Researcher: The target is the SRP19 subunit of the signal recognition particle from a Thermoplasmata archaeon, or possibly one domain of it. The binder is an antibody Fv, numbered sequentially along each chain.

The target sequence: MPDHLYVYPTYLERGASRQDGRRIPATLALENASHEEIEAAARRLGFTATDEPNKQYPRTAFDSAGRVKIQKPPSMPKTRVLRALAEEIRRGRGRSGKP

The starting Fv: VH: QVQLQESGPGLVKPSETLSLTCTVSGGSISDYPLSWIRQPPGKGLEWIGYIHSSRFTIYNPSLRSRVTISVDTSKNQFSLKLSSVTAADTAVYYCARADLYYRGSPSRRLIWGQGTMVTVSS VL: DIQMTQSPSSLSASVGDRVTITCQASQDISNYLNWYQQKPGKAPKLLIYDAKKLETGVPSRFSGSGSGTDFTFTISSLQPEDIATYYCQQGYYSDYTFGLGTKVDIK

The two are predicted to dock like this:
Amino acid sequence: MPDHLYVYPTYLERGASRQDGRRIPATLALENASHEEIEAAARRLGFTATDEPNKQYPRTAFDSAGRVKIQKPPSMPKTRVLRALAEEIRRGRGRSGKP
Amino acid sequence: QVQLQESGPGLVKPSETLSLTCTVSGGSISDYPLSWIRQPPGKGLEWIGYIHSSRFTIYNPSLRSRVTISVDTSKNQFSLKLSSVTAADTAVYYCARADLYYRGSPSRRLIWGQGTMVTVSS
Amino acid sequence: DIQMTQSPSSLSASVGDRVTITCQASQDISNYLNWYQQKPGKAPKLLIYDAKKLETGVPSRFSGSGSGTDFTFTISSLQPEDIATYYCQQGYYSDYTFGLGTKVDIK
């Protein structure tokens, strides 16, 4: 069965500890990832993605606005999707000159 | 205008590796999902898998153990390798590029190559 | 893995007839459903995208409807040049899936 994944900016945030909700290694994580960047990266990777800008991650309500719903194959691990998103956001930042 | 063209041997012996290349002209391959799709004679279309950003791949589960898709950005090409072929792998093979947005809509339609027939036979 | 059930597998109709083909997805795919026409020896050609939108240069006798899981493709008045096999394709999930096709012939 196809599956979905909600991705909050905190999952990819370098400044967040794992306890605060970061779900990838700090070395792969990004500074100030936004829900817009997550949506765009998911789409470039070939996923169907829906931006939900009014949703907040419960543990970091003030810093991590929004989330993205991503449709992923059920056989694909969630961590593989999260790592791919971080790498693709970094690639996009390199093209635009954004740090 | 983006154009895709398949190339490779039309005849492959059983148990060997089928190898095809797709050359893309009139557009970039770097930011698009790049697919291989096949069609056995008289049968329907079967998606094999895709590659994006040279490294991110998704393969059809039924073929995953035998499939490798790779990209050569310097030549604007991507390739298919299918190992351990049998007669069941005889098909027309198409390469395709998925558009992520088309006419302002988030569409996942495919731009197709012309197709190349590959026969698996002794 | 998502299944696309396309009906019928084949049909024969007269010039001028209305032809209807259906496609059912095993899960909700919103409007991410494309219809292709394939003539013998040729690659598939896009006719309808996003379930209902007509591709540039495609005659208005072709149309699509539906959303969610149930989709319909219609040729309002069949022409001799419409002899082909028609495929639906979902683009909602990354593992793209095609229907098995509908072969359309003229009586």
């Amino acid at each position: 069965m196809p599956d979905h994944l909600y991705v909050y900016p905190t999952y990819l945030e370098r400044g967040a500890s794992r306890q605060d909700g970061r779900r990838i290694p700090a070395t792969l994580a990004l500074e100030n990832a936004s829900h817009e960047e997550i949506e765009a990266a998911a789409r470039r990777l070939g996923f169907t993605a829906t931006d939900e800008p009014n949703k907040q991650y419960p543990r970091t309500a003030f810093d991590s606005a929004g989330r993205v719903k991503i449709q992923k194959p059920p056989s694909m691990p969630k961590t593989r999707v999260l790592r791919a998103l971080a790498e693709e956001i970094r690639r996009g930042r390199g093209r635009s000159g954004k740090p | 205008q983006v154009q895709l063209q398949e190339s490779g041997p039309g005849l492959v012996k059983p148990s060997e590796t089928l190898s095809l290349t797709c050359t893309v002209s009139g557009g970039s391959i770097s930011d698009y999902p790049l697919s291989w799709i096949r069609q056995p004679p008289g049968k329907g279309l079967e998606w094999i898998g895709y590659i994006h950003s040279s490294r991110f791949t998704i393969y059809n589960p039924s073929l995953r153990s035998r499939v490798t898709i790779s990209v050569d950005t310097s030549k604007n090409q991507f390739s298919l390798k299918l190992s351990s072929v049998t007669a069941a792998d005889t098909a027309v093979y198409y390469c395709a590029r998925a558009d992520l947005y088309y006419r302002g809509s988030p569409s996942r339609r495919l731009i197709w190559g012309q197709g190349t027939m590959v026969t698996v036979s002794s | 893995d998502i299944q696309m059930t396309q009906s019928p597998s084949s049909l024969s109709a007269s010039v001028g007839d209305r032809v209807t083909i259906t496609c059912q997805a095993s899960q909700d795919i919103s409007n991410y459903l494309n219809w292709y026409q394939q003539k013998p020896g040729k690659a598939p050609k896009l006719l309808i995208y996003d379930a209902k939108k007509l591709e540039t240069g495609v005659p208005s006798r072709f149309s699509g409807s539906g959303s969610g899981t149930d989709f319909t493709f219609t040729i309002s008045s069949l022409q001799p040049e419409d002899i082909a096999t028609y495929y639906c394709q979902q683009g909602y999930y990354s593992d793209y899936t095609f229907g098995l096709g509908t072969k359309v012939d003229i009586k």

Where is the site?

Modeller: It spans the target's R43 to T48, where a helix runs into a loop, the stretch from Q71 to M76, and a helical face from R80 to R95. All structures and binding effects here are computed, with no experimental measurements behind them.

Researcher: VH S105, in CDR-H3, has no stable target contact. Should S105G be considered a predicted gain-of-binding mutant?

Modeller: No, predicted binding is neutral, so the parent sequence stays. The glycine only grazes target R43, and the serine side chain seems dispensable.

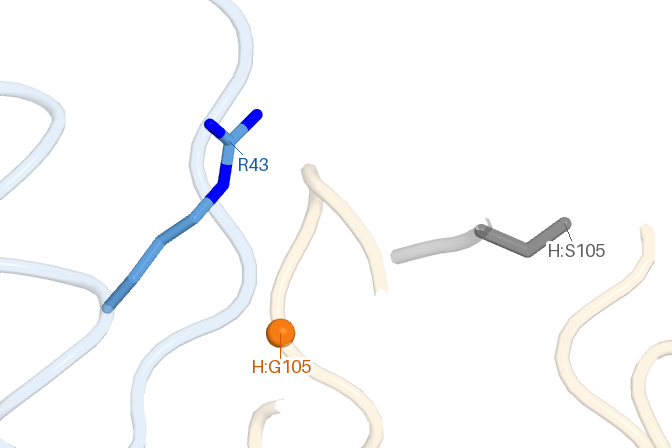
VH S105G near target R43, with the old side chain gray, the new one orange and target residues blue. The close-ups each come from a single predicted structure, whose polar contacts are dashed; a bond that most other predictions lack is treated as absent in the text.

Researcher: Next door, VH P106 brushes target R43. Does P106K leave predicted binding intact?

Modeller: Yes, essentially untouched, and the swap is not kept. The lysine forms a salt bridge with target E39, lies against R43 and hydrogen-bonds to it through its own backbone. Why that brings no gain is unclear, though exposed salt bridges often add little.

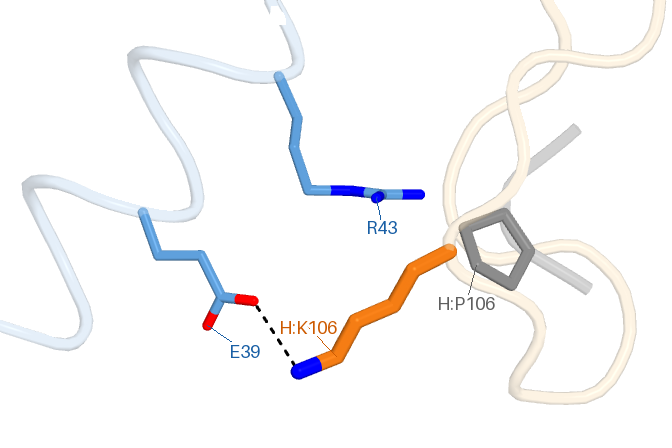
VH P106K with target E39 and R43.

Researcher: VL Y92, in CDR-L3, rests on target T48 and Q71, its backbone hydrogen-bonded to T48. Judge Y92R: does predicted binding drop?

Modeller: Yes, steeply. No reliable bound arrangement emerges. A flexible, charged arginine probably substitutes poorly for the flat ring.

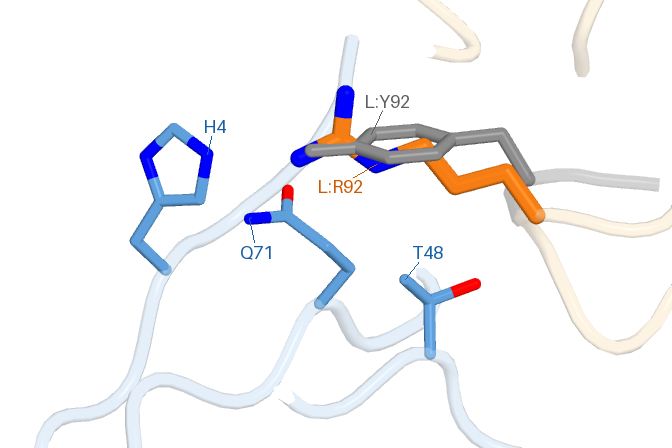
VL Y92R with target H4, T48 and Q71.

Researcher: VH Y50, in CDR-H2, hydrogen-bonds to the backbone of target L45. True or false: relative to the parent sequence, Y50I would favor binding.

Modeller: False; it is predicted to disfavor binding strongly, and the Fv's placement becomes uncertain. Isoleucine is shorter and has no side-chain donor, so it presumably leaves that backbone unpartnered.

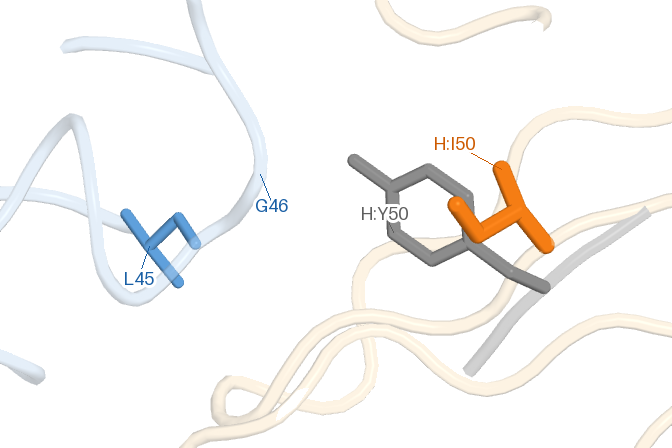
VH Y50I with target L45 and G46.

Researcher: VH P33, in CDR-H1, lightly touches target R44 and G46. Does P33L count as a gain-of-binding mutant?

Modeller: Yes, it gains predicted binding and becomes the parent sequence. Leucine settles against target G46. Glycine leaves its backbone exposed, and the longer nonpolar side chain probably covers it better.

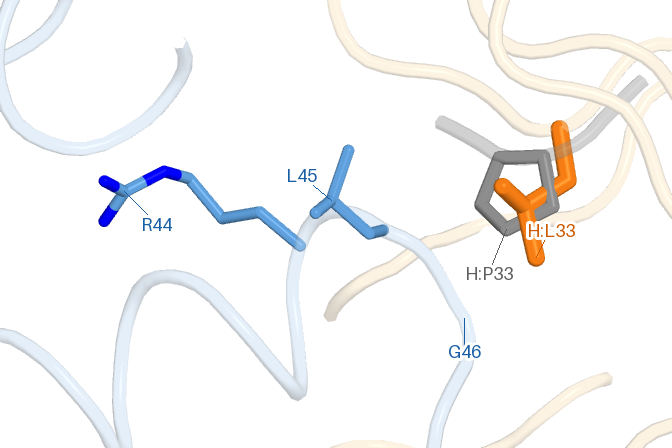
VH P33L with target R44, L45 and G46.

Researcher: VL S94, in CDR-L3, now skims target G46 and P73. Does binding survive S94G?

Modeller: Yes, and it is predicted to improve, so this swap is carried forward too. Glycine only grazes G46, but hydrogen bonds appear from VH Y101 to target R43, VH R108 to the target's F47 backbone, and VL Q27 to target D3. Losing the side chain may let neighboring loops seat better.

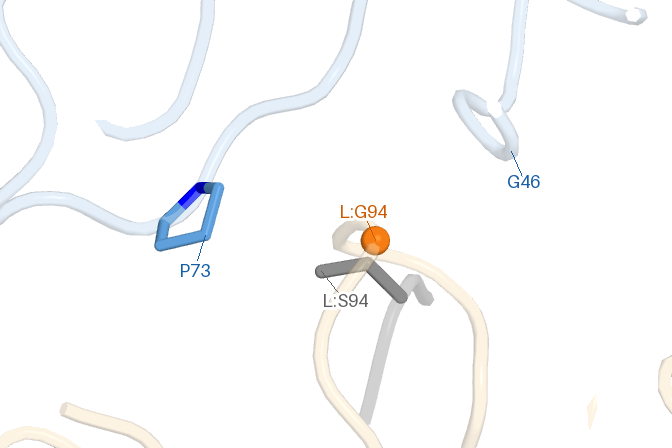
VL S94G with target G46 and P73.

Researcher: VH T57, in CDR-H2, hydrogen-bonds through its backbone to target R80. VH R108, in CDR-H3, bonds to target T48 and the F47 backbone. Judge T57I with R108I: does binding drop?

Modeller: Yes, predicted binding falls sharply, with no trustworthy complex. Isoleucine cannot make arginine's side-chain hydrogen bonds, a plausible cause, but either swap could be responsible.

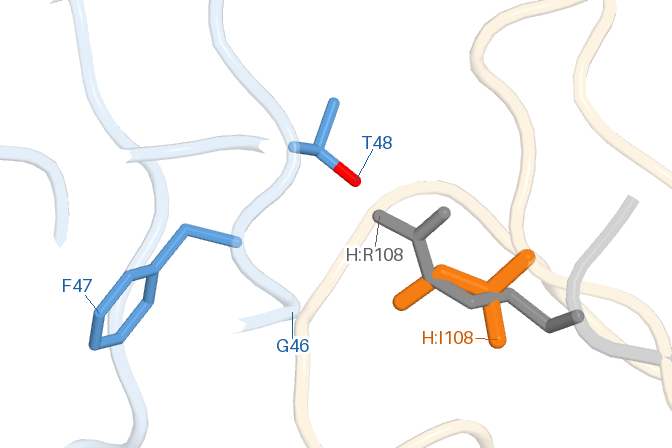
VH R108I with target G46, F47 and T48.

Researcher: VH S54, in CDR-H2, sits against target R91. True or false: S54F would favor binding.

Modeller: False; the predicted loss is large. The phenylalanine finds no lasting contact and the Fv shifts, losing the VH Y50 bond to target L45 and the VH L33 contact with G46. The ring may be too bulky for the original arrangement.

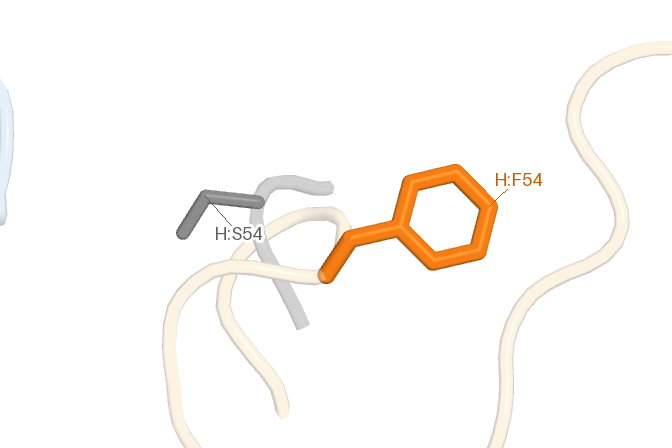
VH S54F, with no target residue close enough to draw.

Researcher: VH D31, in CDR-H1, lies near the like-charged target E88, while VH F56, in CDR-H2, nestles against target L45, F47 and A84. Is D31E with F56Y a gain-of-binding mutant?

Modeller: No, it loses predicted binding. E31 brushes target R44, and Y56 meets L45, F47 and M76. The Fv shifts, with Y56 bonding to the L45 backbone while VH Y50 lets go. The new hydroxyl may compete for that backbone, though neither swap is isolated.

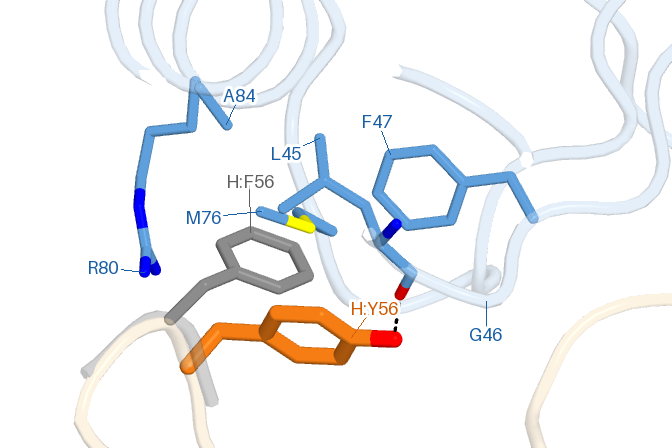
VH F56Y with target L45, G46, F47, M76, R80 and A84.

Researcher: Take VH F56 on that nonpolar patch again, and VH T57 with its backbone bond to target R80. Does F56R with T57V leave binding intact?

Modeller: No, it severely impairs predicted binding, and the docking is unreliable. A positive charge on a greasy patch near R80 looks unfavorable, but the valine may contribute.

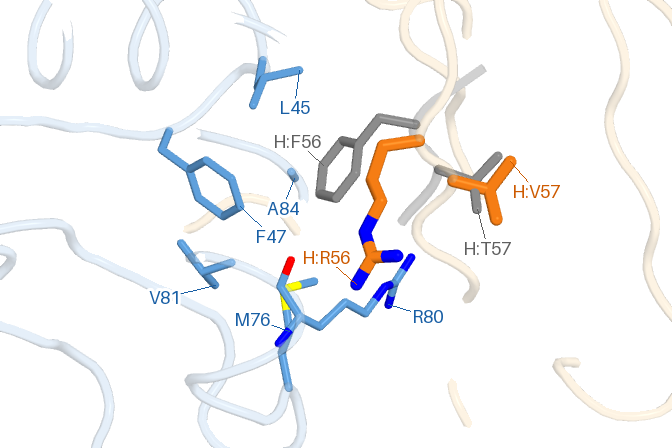
VH F56R and T57V with target L45, F47, M76, R80, V81 and A84.

Researcher: VH Y50 bonds to the target's L45 backbone, and VH R108 to its F47 backbone and T48. Judge Y50R with R108Y: does binding drop?

Modeller: No, it holds steady in the prediction, and the parent sequence stays. R50 keeps the L45 bond, while Y108 keeps the F47 bond and leans on G46. Set beside the isoleucine mutants, this suggests both positions suit a long hydrogen-bond donor, although the swaps could offset each other.

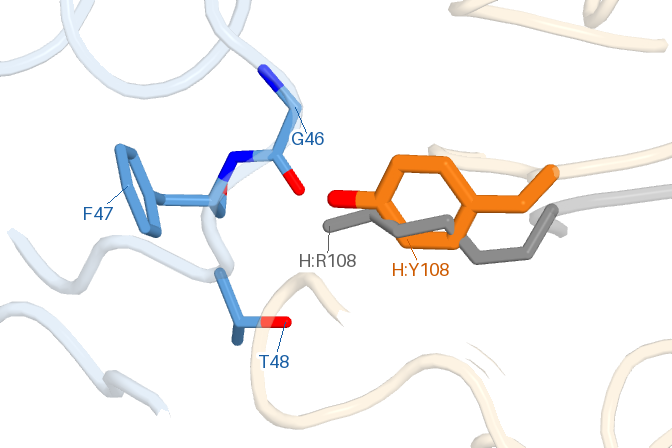
VH R108Y with target G46, F47 and T48.

Researcher: VL Y93, in CDR-L3, hydrogen-bonds to target D3 and lies along D3, Q71 and K72. True or false: Y93W would favor binding.

Modeller: False; it is expected to disfavor binding. Tryptophan contacts target P2, D3 and Q71, but neither it nor VL Q27 hydrogen-bonds to D3. The bigger ring apparently cannot make up for those polar contacts.

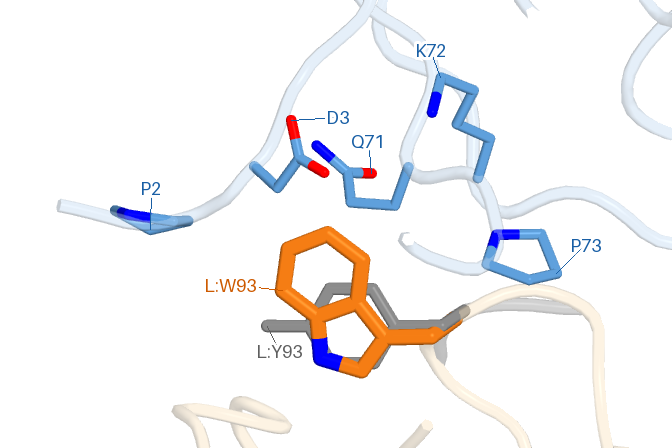
VL Y93W with target P2, D3, Q71, K72 and P73.

Researcher: VH T57 holds target R80 through its backbone. Should T57Q alone be considered a gain-of-binding mutant?

Modeller: No, predicted binding weakens. The backbone bond persists, so the contacts do not explain the loss.

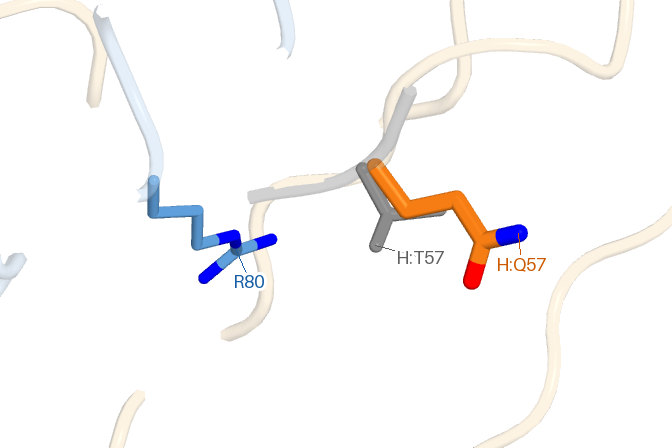
VH T57Q with target R80.

Researcher: Neither VH G104, in CDR-H3, nor VL Y96, in CDR-L3, touches the target consistently. Does G104T with Y96W leave binding intact?

Modeller: Yes, and predicted binding improves, making this the parent sequence. Neither new residue has a stable target contact. VH H52 gains contact with target L45, while hydrogen bonds from VH Y101 to R43, VH R108 to T48 and VL Y93 to D3 disappear. The contacts leave the gain unexplained; either swap might support the loops indirectly.

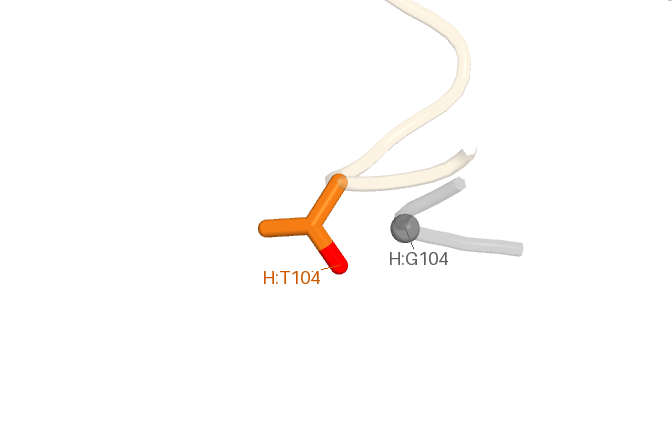
VH G104T, with no target residue close enough to draw.

Researcher: VL G94 just reaches target G46. Judge the reversion G94S: does binding drop?

Modeller: Yes, predicted binding drops. Serine brushes target G46, F47, Q71 and P73, while VL D95 leaves P73 and VL Q27 loses its bond to D3. Swaps in both directions thus favor glycine, perhaps because space is tight.

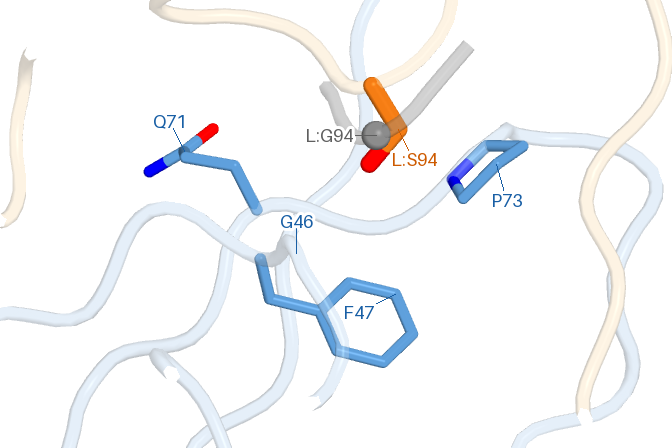
VL G94S with target G46, F47, Q71 and P73.

Researcher: VL Y92 still lies on target T48 and Q71, with its backbone bond to T48. True or false: Y92S would favor binding.

Modeller: False; predicted binding declines. Serine keeps backbone hydrogen bonding to T48 but loses the packing, and VL Q27 releases D3. Together with Y92R, this suggests the ring itself matters.

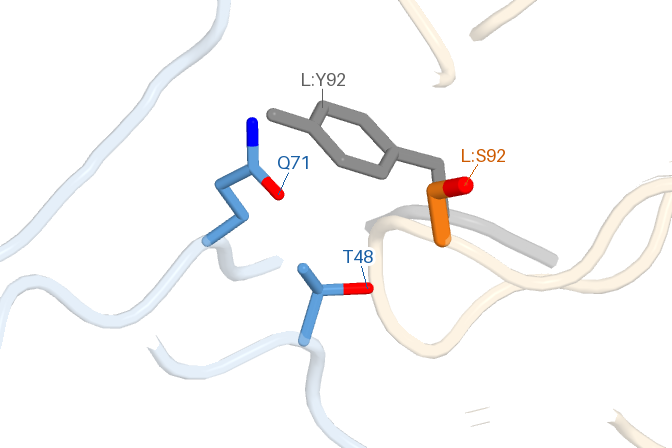
VL Y92S with target T48 and Q71.

Researcher: Which design comes out best overall?

Modeller: The one carrying VH P33L and G104T with VL S94G and Y96W. Its predicted binding is far better than the start's, and its interface is modelled with confidence.

Its sequence: VH: QVQLQESGPGLVKPSETLSLTCTVSGGSISDYLLSWIRQPPGKGLEWIGYIHSSRFTIYNPSLRSRVTISVDTSKNQFSLKLSSVTAADTAVYYCARADLYYRTSPSRRLIWGQGTMVTVSS VL: DIQMTQSPSSLSASVGDRVTITCQASQDISNYLNWYQQKPGKAPKLLIYDAKKLETGVPSRFSGSGSGTDFTFTISSLQPEDIATYYCQQGYYGDWTFGLGTKVDIK

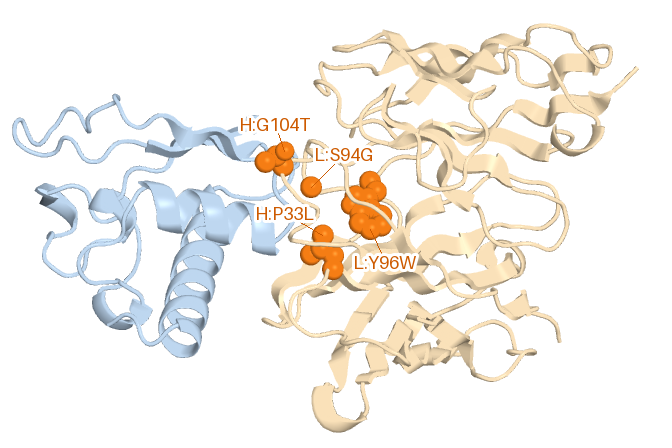
The final complex, with the target pale blue, the binder pale orange and side chains that differ from the start as orange spheres.

Researcher: What does this target want from a binder?

Modeller: The predictions favor a close fit around the target's exposed backbone from R44 to T48. That means long donors at VH 50 and 108, leucine at VH 33 over G46, and the tyrosine ring of VL 92 against T48 and Q71. VH F56 and I58 cover the nonpolar patch around target F47 and M76. The predictions also prefer threonine at VH 57, tyrosine at VL 93, glycine at VL 94, and VH T104 with VL W96 as a pair.

They disfavor bulk at VH 54, isoleucine at VH 50 and, less certainly because those swaps come paired, isoleucine at VH 108 or polar groups at VH 56. Extra contacts at the rim, as from VH K106, bring no predicted benefit.